Side-chain recognition between a minibinder and a Uma2 family endonuclease

The target is a Uma2 family endonuclease from Bacteroidota.

Target sequence: MGDIAVKEAPRKVKQPKKISIETFLRKYRKGGPGVKYEYNKGIIEKTEAMKFKEQFIANNIVNHFEKTKAAGEGGKIVQELEVWTSSDQWRKPDLSYITVEQTRAAAKGEEPIPEFIIEVISKNDKINEVKNKVYEYFNAGVKVLWHIFPEIKTVDVYRSPEDIQICSGSKICSAEPAVKGLKIKAKDIFKLP

Starting binder sequence: MSIKLEVLIPQLRHFVKLLKKYKKMLESASPEEKEALAKQIKKIAKKIKKQKKKIKKEIKKEQ

Backbone model:
């Protein structure tokens, strides 16, 4: 039901050495200048942290979010939340929406899954890792995922790994149904203050 | 809290969620699905038991 046998690579191709998640958290959790590390079943995956020059994108999204009913009910958009997408997968998305109920649950030591996640994609990201992570997020319980491409000023809005709306210009990027009332024109996400 | 407990506790919670999910699926499963689900339930129940023992042991070490 959730376990699919994975064929091993041919013998003449060595597999990457796996490390424990304990070792990962001890050595890699903090990241470094401009980089984040994530953990995928023994394998460390390196991603770029959102750059300071891209922070205005997050600010635009938060400003629109603050006008929604979800914000009025105590929901928050937070940056670099540590998310256990499974028992052996650990992620740090650029932005996440959390409900007040999820905030309370986490404070009591639970591991809730944000229903809305935003990733800012850079040209240095490995495309296969990005695509595999989409499936991982939705399997974990994410309902809406945005990929933001700052260089070309577009947003890919996922409602499932196979339900994607590409948004640019005046096209509406919707976080529904995860965040009721959060709808932003793509151009407004990229608007300089 | 130790790094070990920071790993063991979220893992236990994930296993418990998965067990609940599989048990719910079993309620409406076909005969073929029931056999596969029963094997997964037994496997995850064993993981939960082992994980609880690891957590208890680690808590004692920190006392």
């Amino acid at each position: 039901m959730g376990d699919i046998a994975v064929k091993e690579a041919p013998r003449k191709v060595k597999q990457p050495k796996k490390i424990s998640i304990e070792t990962f958290l001890r050595k890699y959790r903090k990241g470094g200048p401009g980089v984040k590390y994530e953990y995928n079943k023994g394998i460390i995956e390196k991603t770029e942290a959102m750059k300071f020059k891209e922070q205005f994108i997050a600010n635009n999204i938060v400003n629109h979010f603050e006008k929604t009913k979800a914000a009025g009910e105590g929901g928050k958009i937070v940056q670099e939340l540590e998310v256990w997408t499974s028992s052996d997968q650990w992620r740090k998305p650029d932005l996440s929406y959390i409900t007040v109920e999820q905030t309370r649950a986490a404070a009591k030591g639970e591991e809730p899954i944000p229903e809305f996640i935003i990733e800012v994609i850079s040209k240095n990201d490995k495309i296969n890792e990005v695509k595999n992570k989409v499936y991982e997020y939705f399997n974990a319980g994410v309902k809406v995922l945005w990929h933001i491409f700052p260089e070309i000023k577009t947003v890919d809005v996922y409602r499932s790994p196979e339900d994607i709306q590409i948004c640019s210009g005046s096209k509406i990027c919707s976080a529904e149904p995860a965040v009721k009332g959060l709808k932003i024109k793509a151009k407004d996400i990229f608007k300089l203050p | 809290m130790s790094i070990k407990l920071e790993v063991l506790i979220p893992q236990l919670r994930h296993f418990v969620k998965l067990l609940k999910k599989y048990k719910k699926m079993l309620e409406s499963a076909s005969p073929e699905e029931k056999e596969a689900l029963a094997k997964q339930i037994k496997k995850i129940a064993k993981k939960i038991k082992k994980q609880k023992k690891k957590i208890k042991k680690e808590i004692k070490k920190e006392q």

All structures and binding outcomes here are computed predictions, and none comes from an experiment.

The first mutant is Lys4→Asn, and the predicted call is worse than the starting design, which serves as the reference. Lys4, in the binder's first helix, rests against the target's Glu22. With asparagine, no reliable bound arrangement emerges. A long, positive side chain plausibly suits this acidic neighbor better than a short, neutral one.

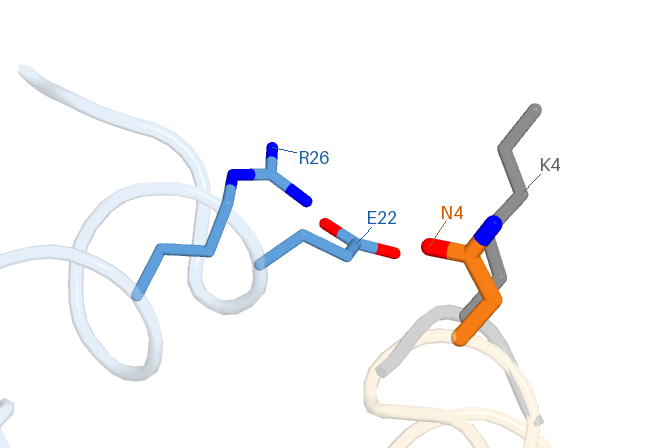
Lys4→Asn beside target Glu22 and Arg26, with the old side chain in gray, the new one in orange and target residues in blue. Only one of the repeated predictions is pictured each time, with dashes for its possible hydrogen bonds; the discussion ignores those that don't recur across predictions.

Predicted binding after Ile3→Asn is weaker than that of the reference. The binder's Ile3 lies against Glu22 and Leu25 on a target helix, and the mutant cannot be placed with confidence. A polar amide is probably a poor substitute for hydrocarbon next to the leucine.

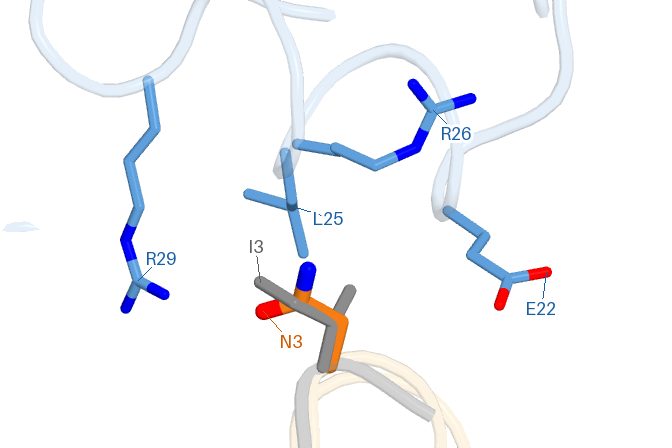
Ile3→Asn with target Glu22, Leu25, Arg26 and Arg29.

Versus the reference, Val7→His is expected to bind less well. The binder's Val7 nestles against target Ile21 and Trp84, both hydrophobic. Histidine is larger and more polar, and its placement is uncertain, so either property could be responsible.

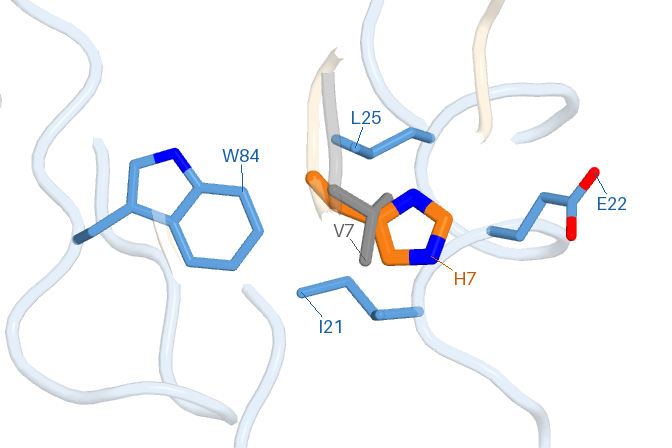
Val7→His, laid onto the earlier design's pose, with target Ile21, Glu22, Leu25 and Trp84.

For Leu37→Ile, the computed verdict is inconsequential. Leu37, in the binder's second helix, touches the target's Met1, whereas isoleucine makes no lasting contact. That touch at the tip of the target chain appears dispensable, and the reference stays as it is.

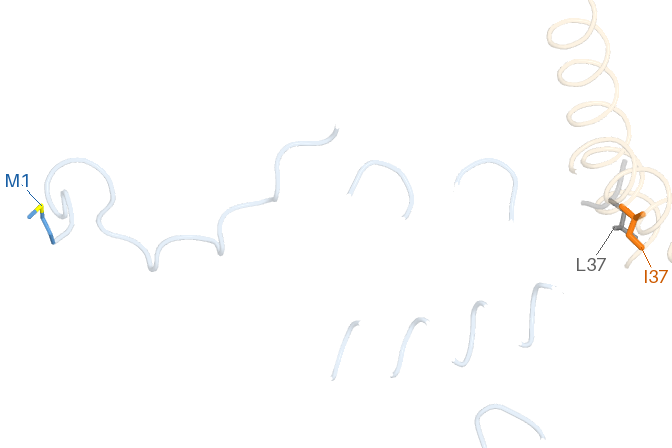
Leu37→Ile with target Met1.

The binder bearing Val7→Phe is predicted to underperform the reference. Phenylalanine keeps the nonpolar character of valine, yet it too leaves the docking uncertain. Taken with histidine, this suggests that the space beside target Ile21 and Trp84 suits a compact side chain better than a ring.

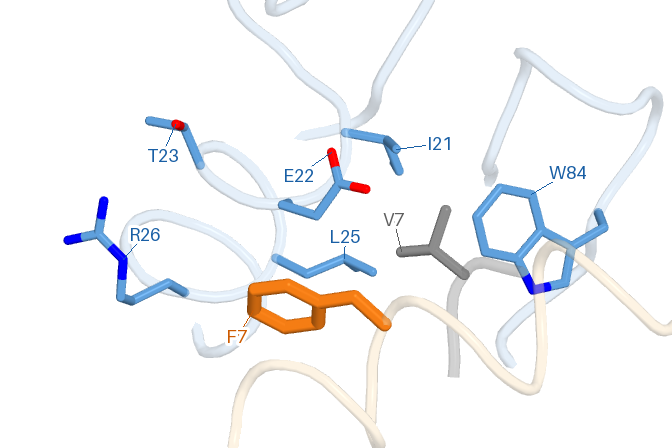
Val7→Phe with nearby target residues, including Ile21, Leu25 and Trp84.

Modelling places Ile3→Phe + Glu6→Gln + Gln11→Tyr below the reference. Besides the packing of Ile3, the edits put at risk a salt bridge from the binder's Glu6 to target Arg29 and a hydrogen bond from its Gln11 to the backbone of target Ser87. No dependable complex results, and the loss cannot be assigned to any one edit.

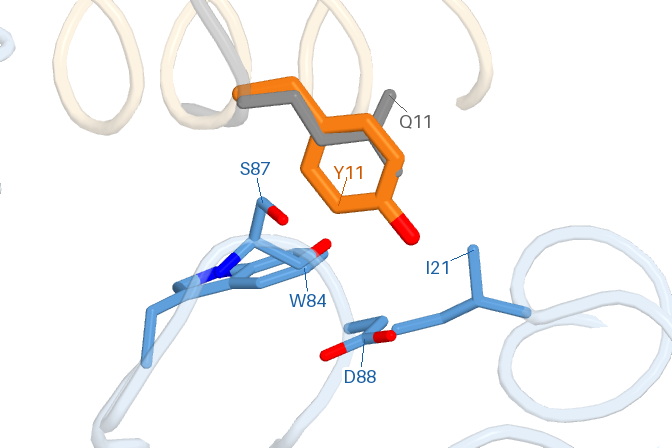
Gln11→Tyr, laid onto the earlier design's pose, with target Ile21, Trp84, Ser87 and Asp88.

With His14→Tyr, the predicted call is better. Both side chains lie against target Ser86 and Ser87, where a strand runs into a loop. The partners are unchanged and so do not explain the gain, though the larger ring may cover these small residues more fully. This mutant becomes the reference.

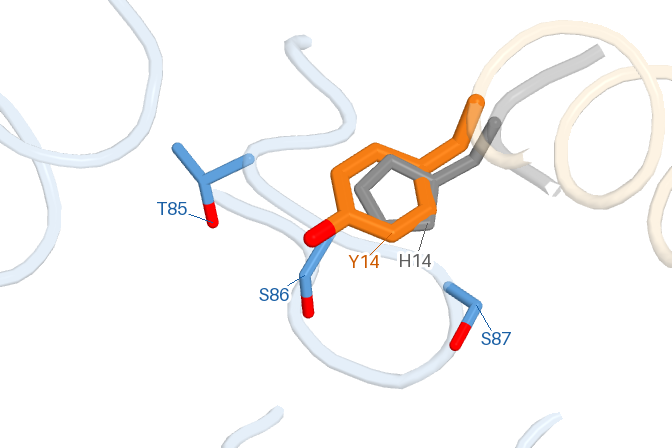
His14→Tyr with target Thr85, Ser86 and Ser87.

Computed binding after Pro10→Lys is stronger than that of the reference. Lysine keeps the proline's packing against target Trp84 and Glu111 and adds a salt bridge to Glu111. The binder's Arg13 now pairs with that glutamate too, while its Glu6 comes near the like-charged target Glu82. The new charge pairing probably helps, as may the removal of a proline from within a helix. Lys10 is carried forward.

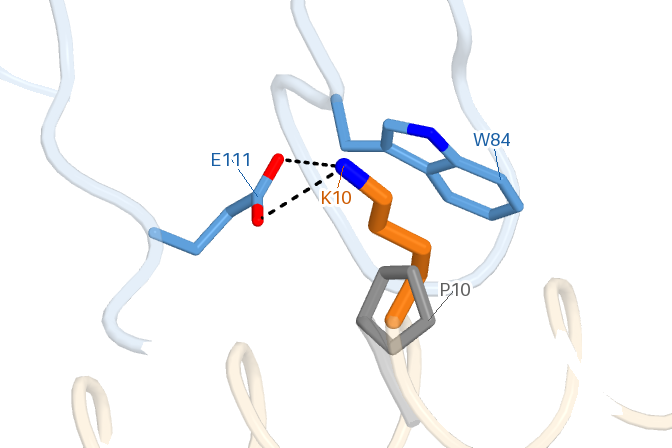
Pro10→Lys with target Trp84 and Glu111.

Against this reference, Lys10→Glu is predicted to bind far worse. Glutamate still touches target Trp84 and Glu111, but it sets negative charge beside negative charge, and the binder's Arg13 also loses its hold on Glu111. With the local packing retained, charge is the likely cause.

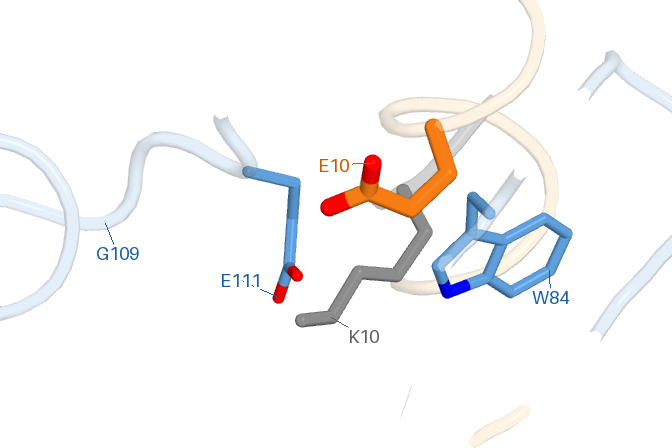
Lys10→Glu with target Trp84, Gly109 and Glu111.

The modelled verdict on Arg13→Ala is beneficial. The binder's Arg13 hydrogen-bonds to the backbone of target Gly109 and forms a salt bridge with Glu111, while alanine merely rests against Glu111. These lost contacts do not account for an improvement. Possibly a second long cation is redundant where Lys10 already serves the glutamate. Ala13 joins the reference.

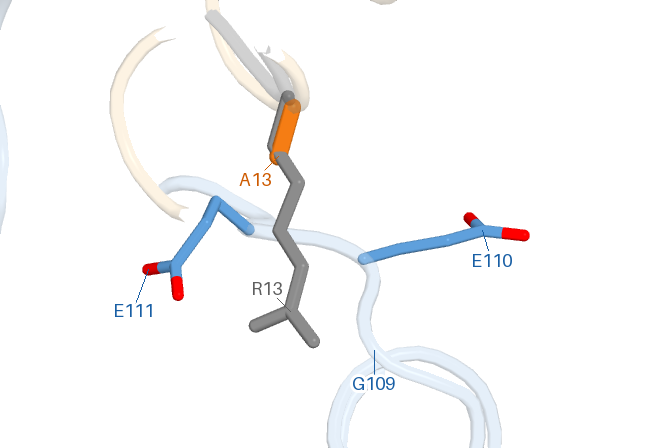
Arg13→Ala with target Gly109, Glu110 and Glu111.

The mutant bearing Lys17→Arg + Lys21→Arg + Ile44→Val is expected to outperform the reference. The binder's Lys17 hydrogen-bonds to the backbone of target Glu111. Arg17, whose guanidinium group can donate in several directions, bonds to the backbones of both Trp84 and Glu111 and lies against Pro112 and Ile113. At binder position 21, a glancing contact with target Asn139 becomes a hydrogen bond to its backbone. Position 44 has no persistent target contact either way, and the binder's Tyr14 now also reaches target Thr85. All three edits are kept, although this comparison cannot divide the credit.

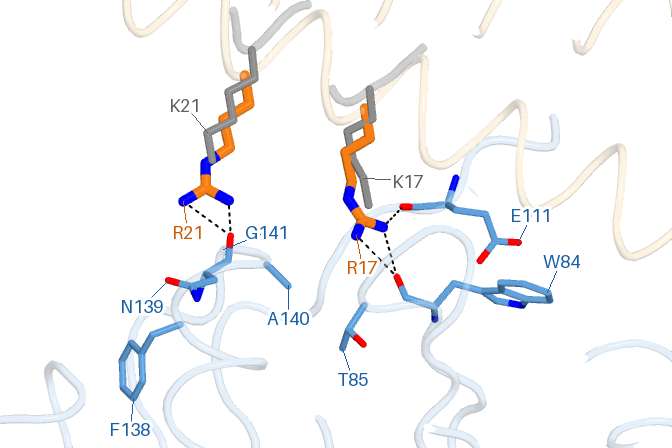
Lys17→Arg and Lys21→Arg with target residues including Trp84, Glu111 and Asn139.

Prediction puts Gln40→Lys about level with the reference. Neither side chain at this position in the binder's second helix engages the target steadily, so the added charge has no evident partner. The edit is not kept.

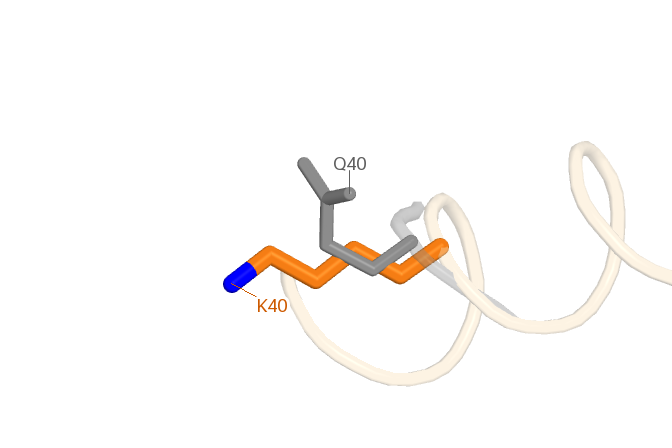
Gln40→Lys, with no target residue close enough to be drawn.

For Phe15→Trp, the computed call is no real difference. Both of these binder side chains lean on target Ser87, and the larger ring finds no additional partner. Phe15 stays.

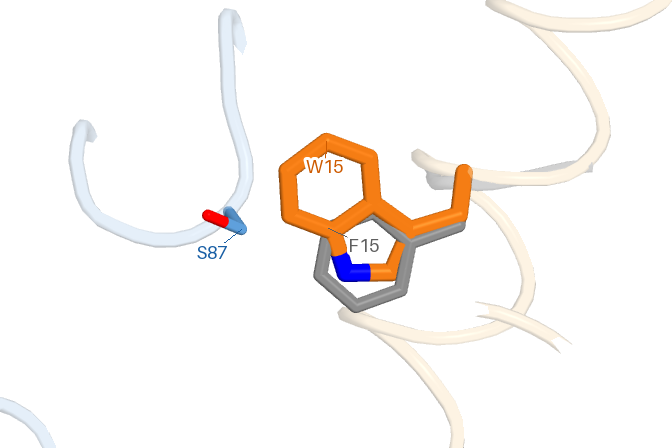
Phe15→Trp with target Ser87.

Predicted binding after Lys56→Ala is on par with that of the reference. This position, late in the binder's second helix, has no regular contact with the target before or after, which fits the indifferent outcome. Lys56 is retained.

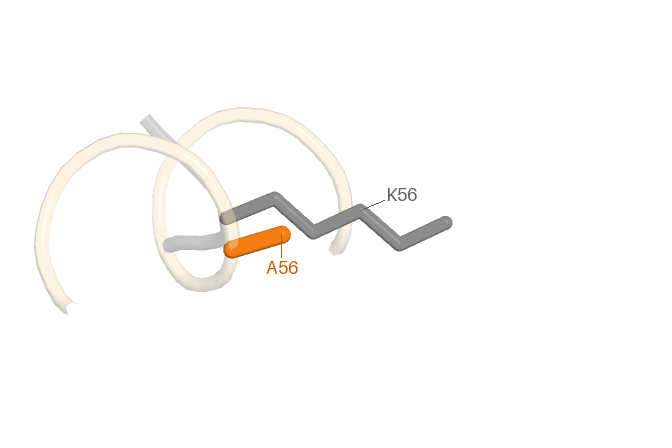
Lys56→Ala, with no target residue near enough to be drawn.

Compared with the reference, Lys10→Phe is modelled as binding less well. The ring still meets target Trp84 but gives up both the packing and the salt bridge with Glu111. Together with the glutamate mutant, this suggests that binder position 10 needs positive charge as well as a surface to lay against the tryptophan. Lys10 remains.

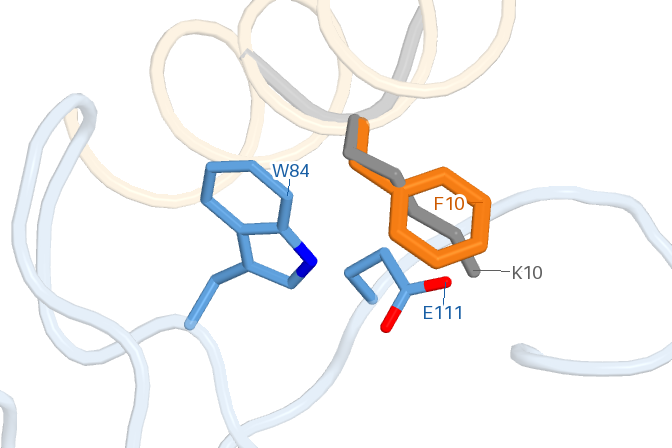
Lys10→Phe with target Trp84 and Glu111.

The predicted effect of the reversion Arg21→Lys is inconsequential. In this setting, lysine on the binder makes the same hydrogen bond to the backbone of target Asn139. The earlier gain from three edits therefore seems not to require Arg21. Arg17 is the likeliest source given its contacts, though it is never separated from Val44. The reference keeps Arg21.

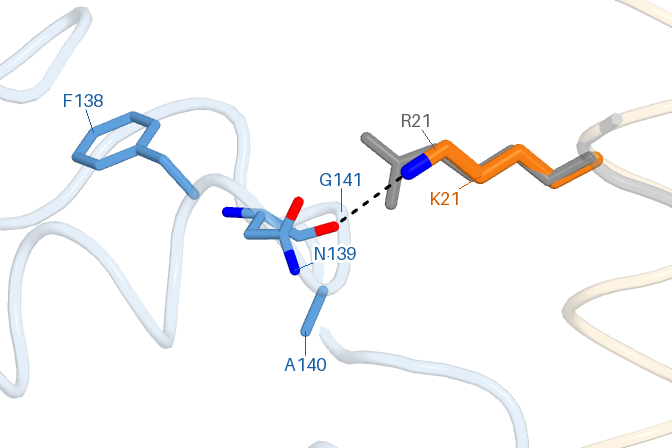
Arg21→Lys with target Phe138, Asn139, Ala140 and Gly141.

The best design overall carries Pro10→Lys + Arg13→Ala + His14→Tyr + Lys17→Arg + Lys21→Arg + Ile44→Val. It is predicted to bind far better than the starting design, through a confidently modelled interface.

Final binder sequence: MSIKLEVLIKQLAYFVRLLKRYKKMLESASPEEKEALAKQIKKVAKKIKKQKKKIKKEIKKEQ

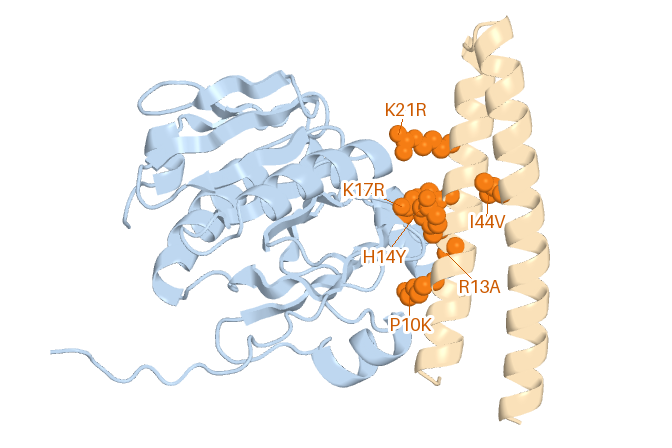
The whole final complex, with the target in pale blue, the binder in pale orange and side chains that differ from the start as orange spheres.

The predictions favor a binder that meets this target along its first helix. Toward the amino terminus, they favor keeping Ile3 and Lys4 against target Glu22, and a compact, nonpolar Val7 against target Ile21 and Trp84. Asparagine at binder position 3 or 4 and rings at position 7 are best avoided. The binder's Glu6 and Gln11 supply polar links to target Arg29 and Ser87, but their separate worth is untested.

Around target Trp84 and Glu111, the predictions favor lysine at binder position 10, where phenylalanine does worse and glutamate far worse, and alanine over arginine at 13. They favor tyrosine at 14, across target Thr85 to Ser87, and probably arginine at 17 to bond with the target backbone. Either phenylalanine or tryptophan serves at binder position 15, and either lysine or arginine at 21. The edits tried singly in the second helix make little predicted difference.